The site on this target, a winged helix-turn-helix domain-containing protein from Enterobacter, posed a problem of mixed chemistry. Small nonpolar side chains and a tryptophan lay among arginines, a lysine and acidic groups, so a binder had to cover greasy surface without leaving nearby polar groups buried and unpaired. The starting design was a helical minibinder of 84 residues. All structures and outcomes described here were predicted by computer, and none was checked by experiment.

Target sequence: MLNTIAIGTSLTLDVQTRELTWTDTQESVTLPQSAYLCLAALAEAQGEVLSQEQLMEIGWRSAGVEVIDDSVRVMITKLRRAFAQLDLQEAITLIAVTRSGYRLLVREASSELPPPAQDEPAVPDVPPVAAHAPARDCRF

Starting binder: QEEEEEEEEESPEYQRLMDRFDERNEPFVDRYDQQEDRILDKLIQARSPEERRQAQREFRRLQRRFFREYYRRMREFEREEQQQ

Backbone model:
Amino acid sequence: MLNTIAIGTSLTLDVQTRELTWTDTQESVTLPQSAYLCLAALAEAQGEVLSQEQLMEIGWRSAGVEVIDDSVRVMITKLRRAFAQLDLQEAITLIAVTRSGYRLLVREASSELPPPAQDEPAVPDVPPVAAHAPARDCRF
Amino acid sequence: QEEEEEEEEESPEYQRLMDRFDERNEPFVDRYDQQEDRILDKLIQARSPEERRQAQREFRRLQRRFFREYYRRMREFEREEQQQ
């Protein structure tokens, strides 16, 4: 039963063991269940914000317990500490978005990310930013 | 005009302060995390509503005790930071 979730190119999260592993060093940290569930959801959101209520549902209500608001803050700090223990502050940042919730920013220095769209992204997504489109080639 | 939106507007300075606090209190928080995980596992493995309700009560008691001590430690930590 192979269940791992890739977070960017540097991290994997193992569903069975709840281990967050940095692939370059193979160092890992085991996450509490609520932190694991919330991190997986934040990673699947691909940078979109998850609200505090969504995080409470994902990390605790899905298991049948109620929590208080500060439970989320403690869990978020725990995730930040796990990233720091793996020396991942440069690769991954958990951003608090005022009045909205939290989002995960994965900084990939590399340009070859796991292609989110194997089925050929119909659009190469040149963000309106700058010109600096890596688009030169993402097709190959 | 302030909006009481779920009371979440935490400044980056407050987040850095909380990060330092957590580093100094890591064993205390780790013990809570381990206890929480055991209770959440009981909820997943519960075979009856009664077992689930018992685990839910255990979770609530653990949470109350943890946050009471967590807030006490945090106030002490903030005092030490202000004296610097």

The binder's second helix ran past the target's Arg18, Gln33, Lys78 and Arg81, while its third helix covered the target's Trp60 and the stretch from Val65 to Val74. At each step, a script made substitutions in the baseline, the best design up to that point.

## Step 1: positions 9, 66 and 67

Changing glutamate 9 to serine, phenylalanine 66 to tyrosine and phenylalanine 67 to alanine made predicted binding far weaker. In the third helix, Phe67 had rested against the target's Ile68, Asp70, Ser71 and Val74, whereas alanine only grazed Ile68. The binder shifted, with Tyr66 now meeting the target's Ile68 and the backbone of Ser9, in the loop, hydrogen bonding to its Thr98. Lost packing at position 67 was a plausible cause, although it was not tested separately.

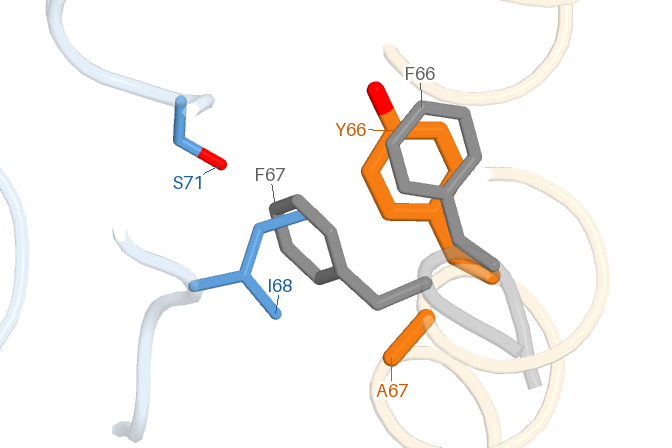
Phenylalanine 67 to alanine and phenylalanine 66 to tyrosine are shown near the target's Ile68 and Ser71, with the old binder overlaid on the new pose, old side chains gray, new ones orange and target residues blue. Throughout, dashed lines are the polar contacts of just the one model drawn; a bond that most other predictions lack is treated as absent in the text.

## Step 2: positions 33, 60 and 67

Aspartate 33 to asparagine, arginine 60 to phenylalanine and phenylalanine 67 to tryptophan together left computed binding about the same. Trp67 covered the same target residues as phenylalanine, suggesting room for a larger ring. Asn33, in the second helix, gave up the aspartate's salt bridge to the target's Lys78, and neither residue at binder position 60 made a lasting contact. Opposing effects could have cancelled.

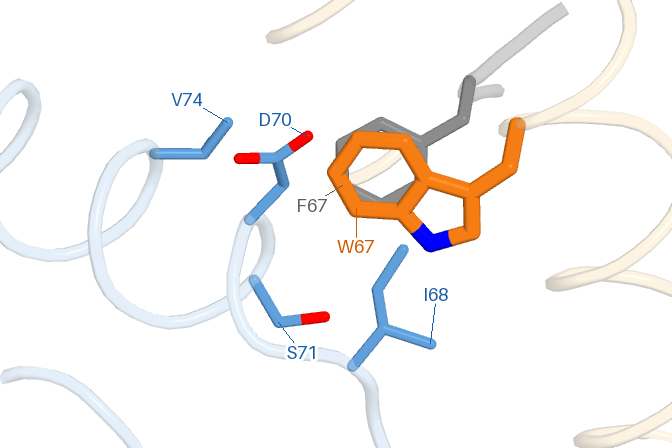
Phenylalanine 67 to tryptophan is shown with the target's Ile68, Asp70, Ser71 and Val74.

## Step 3: position 5

Substitution of glutamate 5 to aspartate had little effect on predicted binding. The side chain, in the first helix, kept its charge and had no persistent contact with the target at either length.

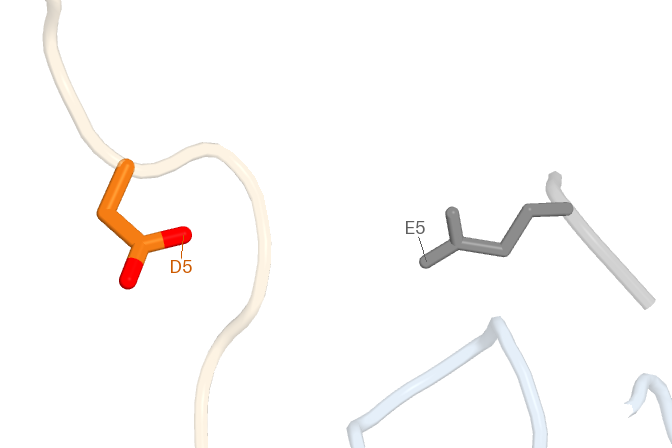
Glutamate 5 to aspartate is shown with the old binder overlaid on the new pose and no target residue near enough to draw.

## Step 4: positions 40, 41 and 66

With leucine 40 to isoleucine, aspartate 41 to lysine and phenylalanine 66 to arginine, the design was predicted to bind far worse. It could not be placed reliably on the target, so its contacts were unknown. In the baseline, Leu40 had touched the target's Gln33 and Val65, Asp41 had formed a salt bridge with its Arg18, and Phe66 had no regular partner. Putting a positive charge opposite that arginine may have caused repulsion, but the other substitutions could also have contributed.

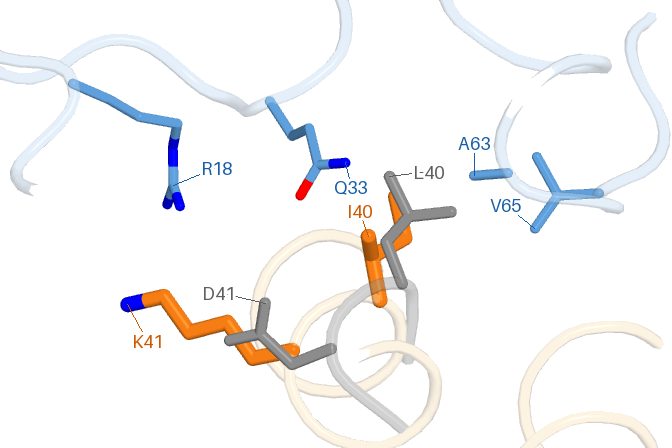
Leucine 40 to isoleucine and aspartate 41 to lysine are shown with the target's Arg18, Gln33, Ala63 and Val65.

## Step 5: position 43

Leucine 43 to arginine was predicted to destabilize the complex. The leucine, late in the second helix, had only brushed the target's Ala63 and Val65. Arginine lay against the target's Gly64 and Val65 and hydrogen bonded to the Gly64 backbone. The added contacts did not explain the decline, though holding a charge against this largely nonpolar loop may have been costly.

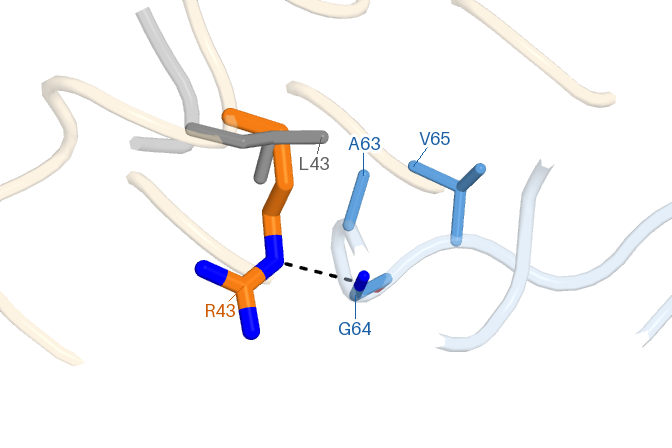
Leucine 43 to arginine is shown with the target's Ala63, Gly64 and Val65.

## Step 6: position 8

Computed binding was essentially unchanged by the substitution of glutamate 8 to alanine. This loop glutamate had no consistent partner, and alanine made only marginal contact with the target's Ala96, so little was lost or gained.

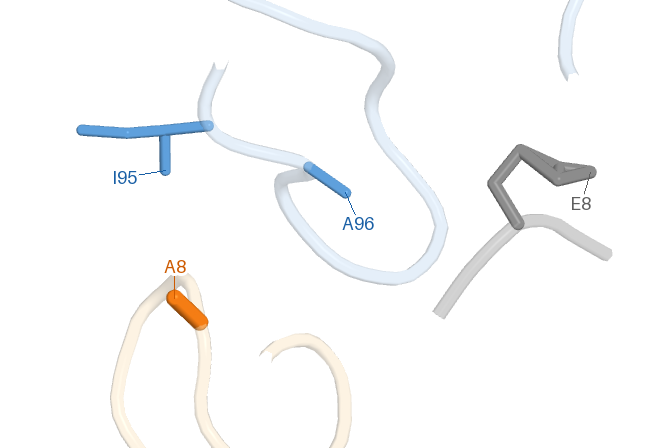
Glutamate 8 to alanine is shown near the target's Ile95 and Ala96, with the old binder overlaid on the new pose.

## Step 7: position 71

On changing tyrosine 71 to lysine, computed binding went down. The tyrosine, in the third helix, had both leaned on the target's Asp70 and hydrogen bonded to it. Lysine formed a salt bridge instead, while the binder's Phe59 lost contact with the target's Val67. The ion pair apparently did not make up for the ring's packing, perhaps because water competes well for exposed charges.

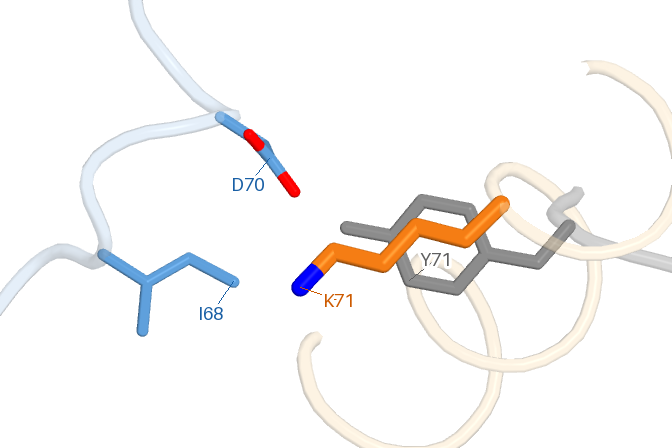
Tyrosine 71 to lysine is shown with the target's Ile68 and Asp70.

## Step 8: positions 5, 70 and 71

Predicted binding was weaker after glutamate 5 to tyrosine, tyrosine 70 to valine and tyrosine 71 to valine. Tyr70 had covered the target's Val74 and Tyr71 its Asp70, but Val70 scarcely reached Asp70 and Val71 made no stable contact. Position 5 remained unengaged. The binder moved, and its second helix lost packing against the target's Pro32, Thr77 and Arg81. The short, branched valines probably lacked the reach of the rings.

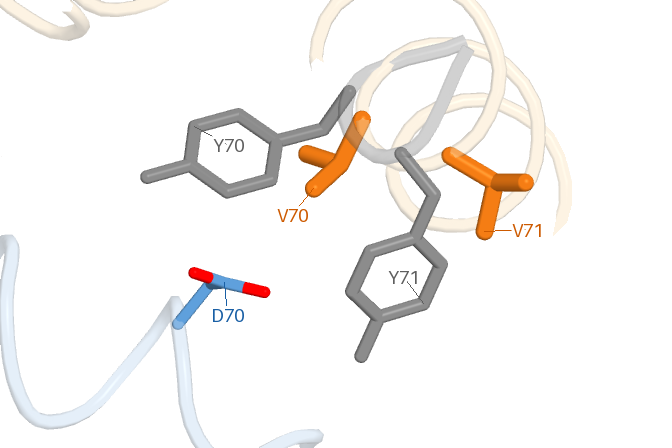
Tyrosine 70 to valine and tyrosine 71 to valine are shown near the target's Asp70, with the old binder overlaid on the new pose.

## Step 9: positions 29, 43 and 59

Valine 29 to tyrosine, leucine 43 to phenylalanine and phenylalanine 59 to tryptophan produced no clear change in predicted binding. Tyr29 reached the target's Thr77 and Phe43 its Gly64 and Val65, where the smaller residues had made only glancing contacts. Phe59, in the third helix, had sat against the target's Trp60, Val65 and Val67; tryptophan kept Trp60 and Val65 and hydrogen bonded to the Glu66 backbone. The pose moved, however, breaking hydrogen bonds from the binder's Glu36 and Asp37, which may have offset the gains.

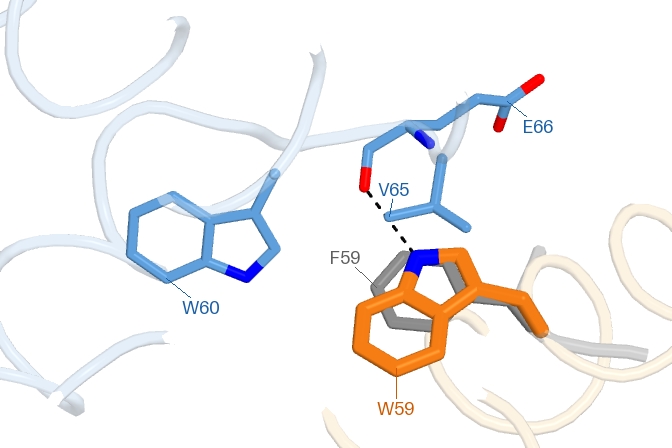
Phenylalanine 59 to tryptophan is shown with the target's Trp60, Val65 and Glu66, with the old binder overlaid on the new pose.

## Step 10: position 41

Aspartate 41 to proline was predicted to destabilize the complex greatly, and no trustworthy binding arrangement emerged. Proline could not form the salt bridge to the target's Arg18 and, lacking a backbone amide hydrogen, probably also disturbed the second helix. As in step 4, loss of this aspartate coincided with loss of a defined pose.

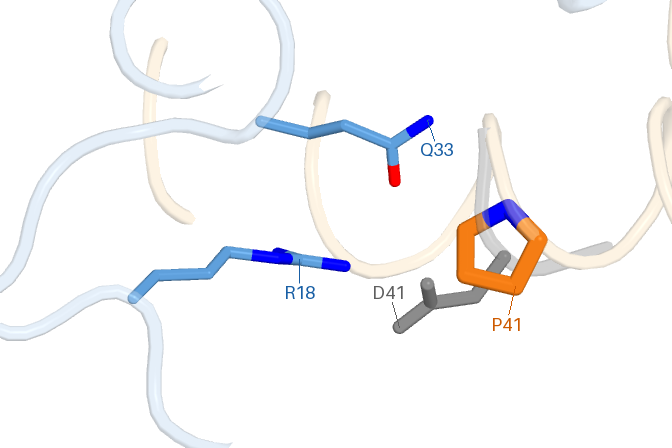
Aspartate 41 to proline is shown near the target's Arg18 and Gln33, with the variant overlaid on the baseline's pose.

## Step 11: position 33

With aspartate 33 to asparagine alone, computed binding went up, and this variant became the baseline. The aspartate had touched the target's Pro32 and paired with its Lys78, whereas asparagine only skimmed its Val74 and Lys78. The binder's Leu40 also loosened against the target's Gln33. These contacts did not account for the gain, although a neutral amide may have been easier to shield from water. The accompanying substitutions in step 2 may have masked the benefit.

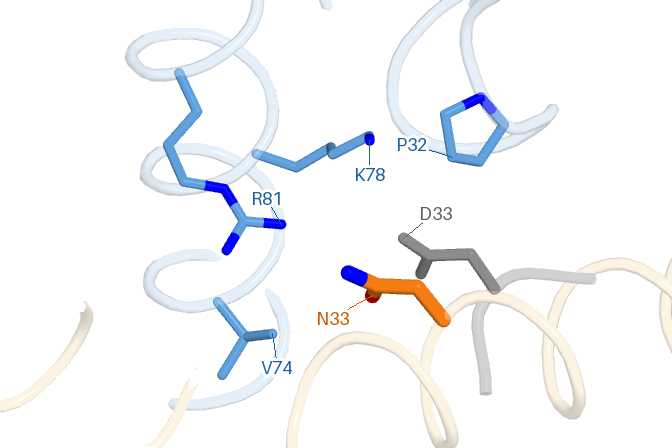
Aspartate 33 to asparagine is shown with the target's Pro32, Val74, Lys78 and Arg81.

## Step 12: positions 7 and 59

The design carrying glutamate 7 to alanine and phenylalanine 59 to leucine was predicted to bind much worse. Glu7, in the loop, gave up only a faint contact with the target's Val97. Leu59, however, no longer covered the target's Trp60, Val65 and Val67, and merely brushed Val65 and Glu66. Since tryptophan had been tolerated in step 9, this patch seemed to need a broad aromatic face rather than hydrophobicity alone.

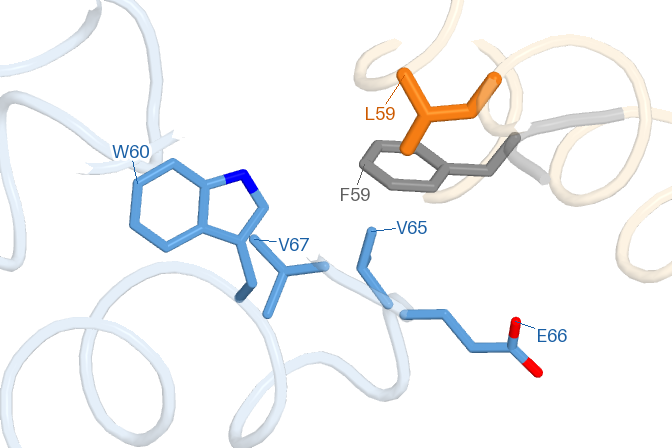
Phenylalanine 59 to leucine is shown with the target's Trp60, Val65, Glu66 and Val67.

## Step 13: positions 10, 22 and 40

Glutamate 10 to asparagine, aspartate 22 to leucine and leucine 40 to phenylalanine were together predicted to stabilize the complex, and all were carried forward. Phe40 settled against the target's Gln33, Ala63 and Val65, which leucine had been touching only lightly. Leu22 traded a hydrogen bond to the target's Thr77 for packing along its Thr77, Lys78 and Arg81, whose side chains offer nonpolar carbon as well as polar tips. Asn10, like the glutamate, hydrogen bonded to the target's Ala96 backbone.

The pose also shifted, giving the binder's Glu9 a salt bridge to the target's Arg80 and its Glu7 a hydrogen bond to Thr98. Fuller packing was a reasonable explanation, but no single substitution could be credited.

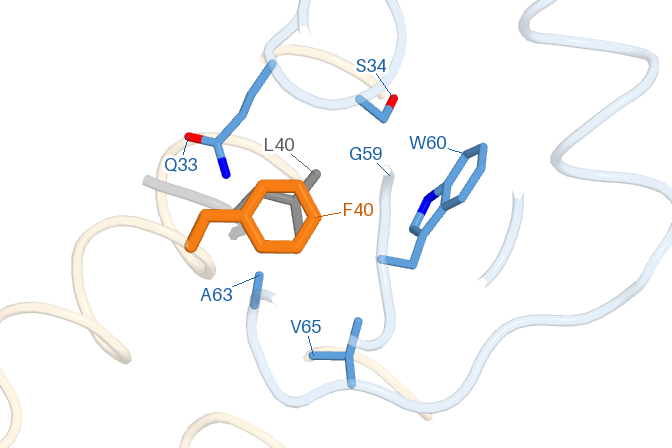
Leucine 40 to phenylalanine is shown with the target's Gln33, Ser34, Gly59, Trp60, Ala63 and Val65.

## Step 14: positions 9 and 60

Computed binding went down sharply with glutamate 9 to arginine and arginine 60 to tyrosine. In the new baseline, Glu9 had formed salt bridges with the target's Arg73 and Arg80 and a hydrogen bond with its Tyr102. Arg9 kept none of these, and the binder shifted, losing the neighboring hydrogen bonds from Glu7 and Asn10. Position 60 only grazed the target's Glu66 either way, so charge reversal at a basic site was the likelier cause.

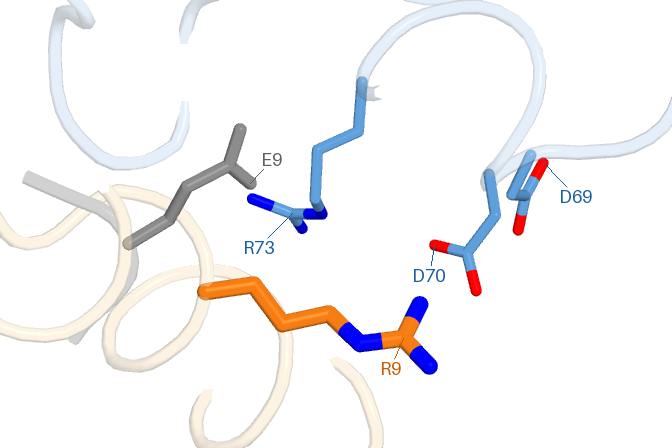
Glutamate 9 to arginine is shown near the target's Asp69, Asp70 and Arg73, with the old binder overlaid on the new pose.

## Step 15: positions 4, 14 and 52

After glutamate 4 to arginine, tyrosine 14 to proline and arginine 52 to tyrosine, predicted binding was much weaker. Position 4 had no regular contact before or after. Pro14, early in the second helix, lost the tyrosine's hydrogen bond to the target's Arg73, while Tyr52 gained one to the target's Ala63 backbone, which arginine had only approached. The pose changed, separating the binder's Glu9 from the target's Arg80 and its Glu7 from Thr98. Proline may have displaced the preceding loop, though its effect was not isolated.

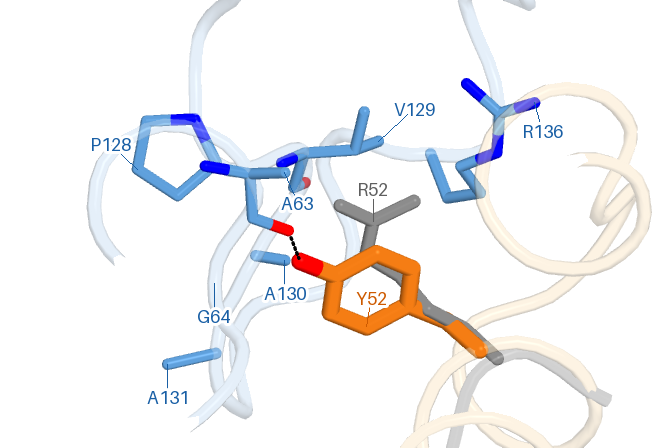
Arginine 52 to tyrosine is shown near the target's Ala63, Gly64, Pro128 to Ala131 and Arg136, with the old binder overlaid on the new pose.

## Step 16: positions 63 and 67

Glutamine 63 to histidine and phenylalanine 67 to methionine gave stronger predicted binding, and both were kept. His63 retained the hydrogen bond to the target's Ser71 but exchanged contacts with its Ile68 for packing against its Val67, which the binder's Phe59 also regained. Met67 left the target's Ile68 while still covering its Asp70, Ser71 and Val74. In the second helix, Glu26 lost its salt bridge to the target's Arg81 as Asp19 moved against that residue. The flexible methionine and the histidine ring may have seated the third helix more snugly, but their contributions were not separated.

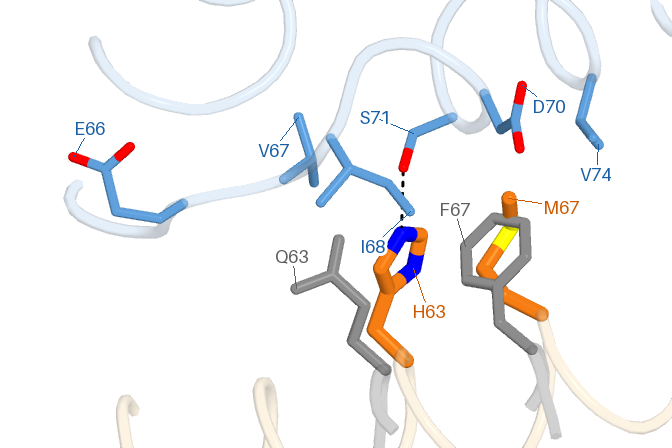
Phenylalanine 67 to methionine and glutamine 63 to histidine are shown with the target's Glu66, Val67, Ile68, Asp70, Ser71 and Val74.

## The resulting design and its requirements

The design from step 16 was the best overall. It carried Asn10, Leu22, Asn33, Phe40, His63 and Met67, had a confidently modelled interface, and was predicted to bind far better than the start.

Final binder: QEEEEEEEENSPEYQRLMDRFLERNEPFVDRYNQQEDRIFDKLIQARSPEERRQAQREFRRLHRRFMREYYRRMREFEREEQQQ

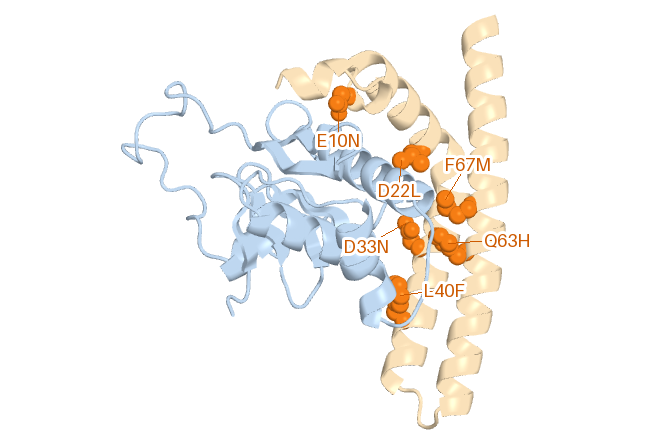
The whole final complex is shown with the target pale blue, the binder pale orange and the side chains that differ from the start as orange spheres.

The predictions favored broad side chains over the target's nonpolar surface: an aromatic ring at binder position 59 against Trp60, Val65 and Val67, and phenylalanine at position 40 against Gln33, Ala63 and Val65. Near the target's Asp70, Ser71 and Val74, they favored a sizeable hydrophobic residue at position 67, a hydrogen-bonding histidine at 63 and tyrosines at 70 and 71. Much of this evidence came from combined substitutions.

Charge was favored selectively. Acidic residues at binder positions 9, 37 and 41 suited the target's Arg73, Arg80 and Arg18, although Asp41 was not a steady contact in the final model. Along the target's Thr77, Lys78 and Arg81, the preferred design used leucine at position 22 and a neutral amide at 33, the latter finally hydrogen bonding to Lys78. The predictions argued against positive charges at binder positions 9, 41, 43 and 71, proline in the second helix, and smaller side chains at 59, 70 and 71 or alanine at 67. They also gave no reason to pursue an extra salt bridge or hydrogen bond at the expense of packing.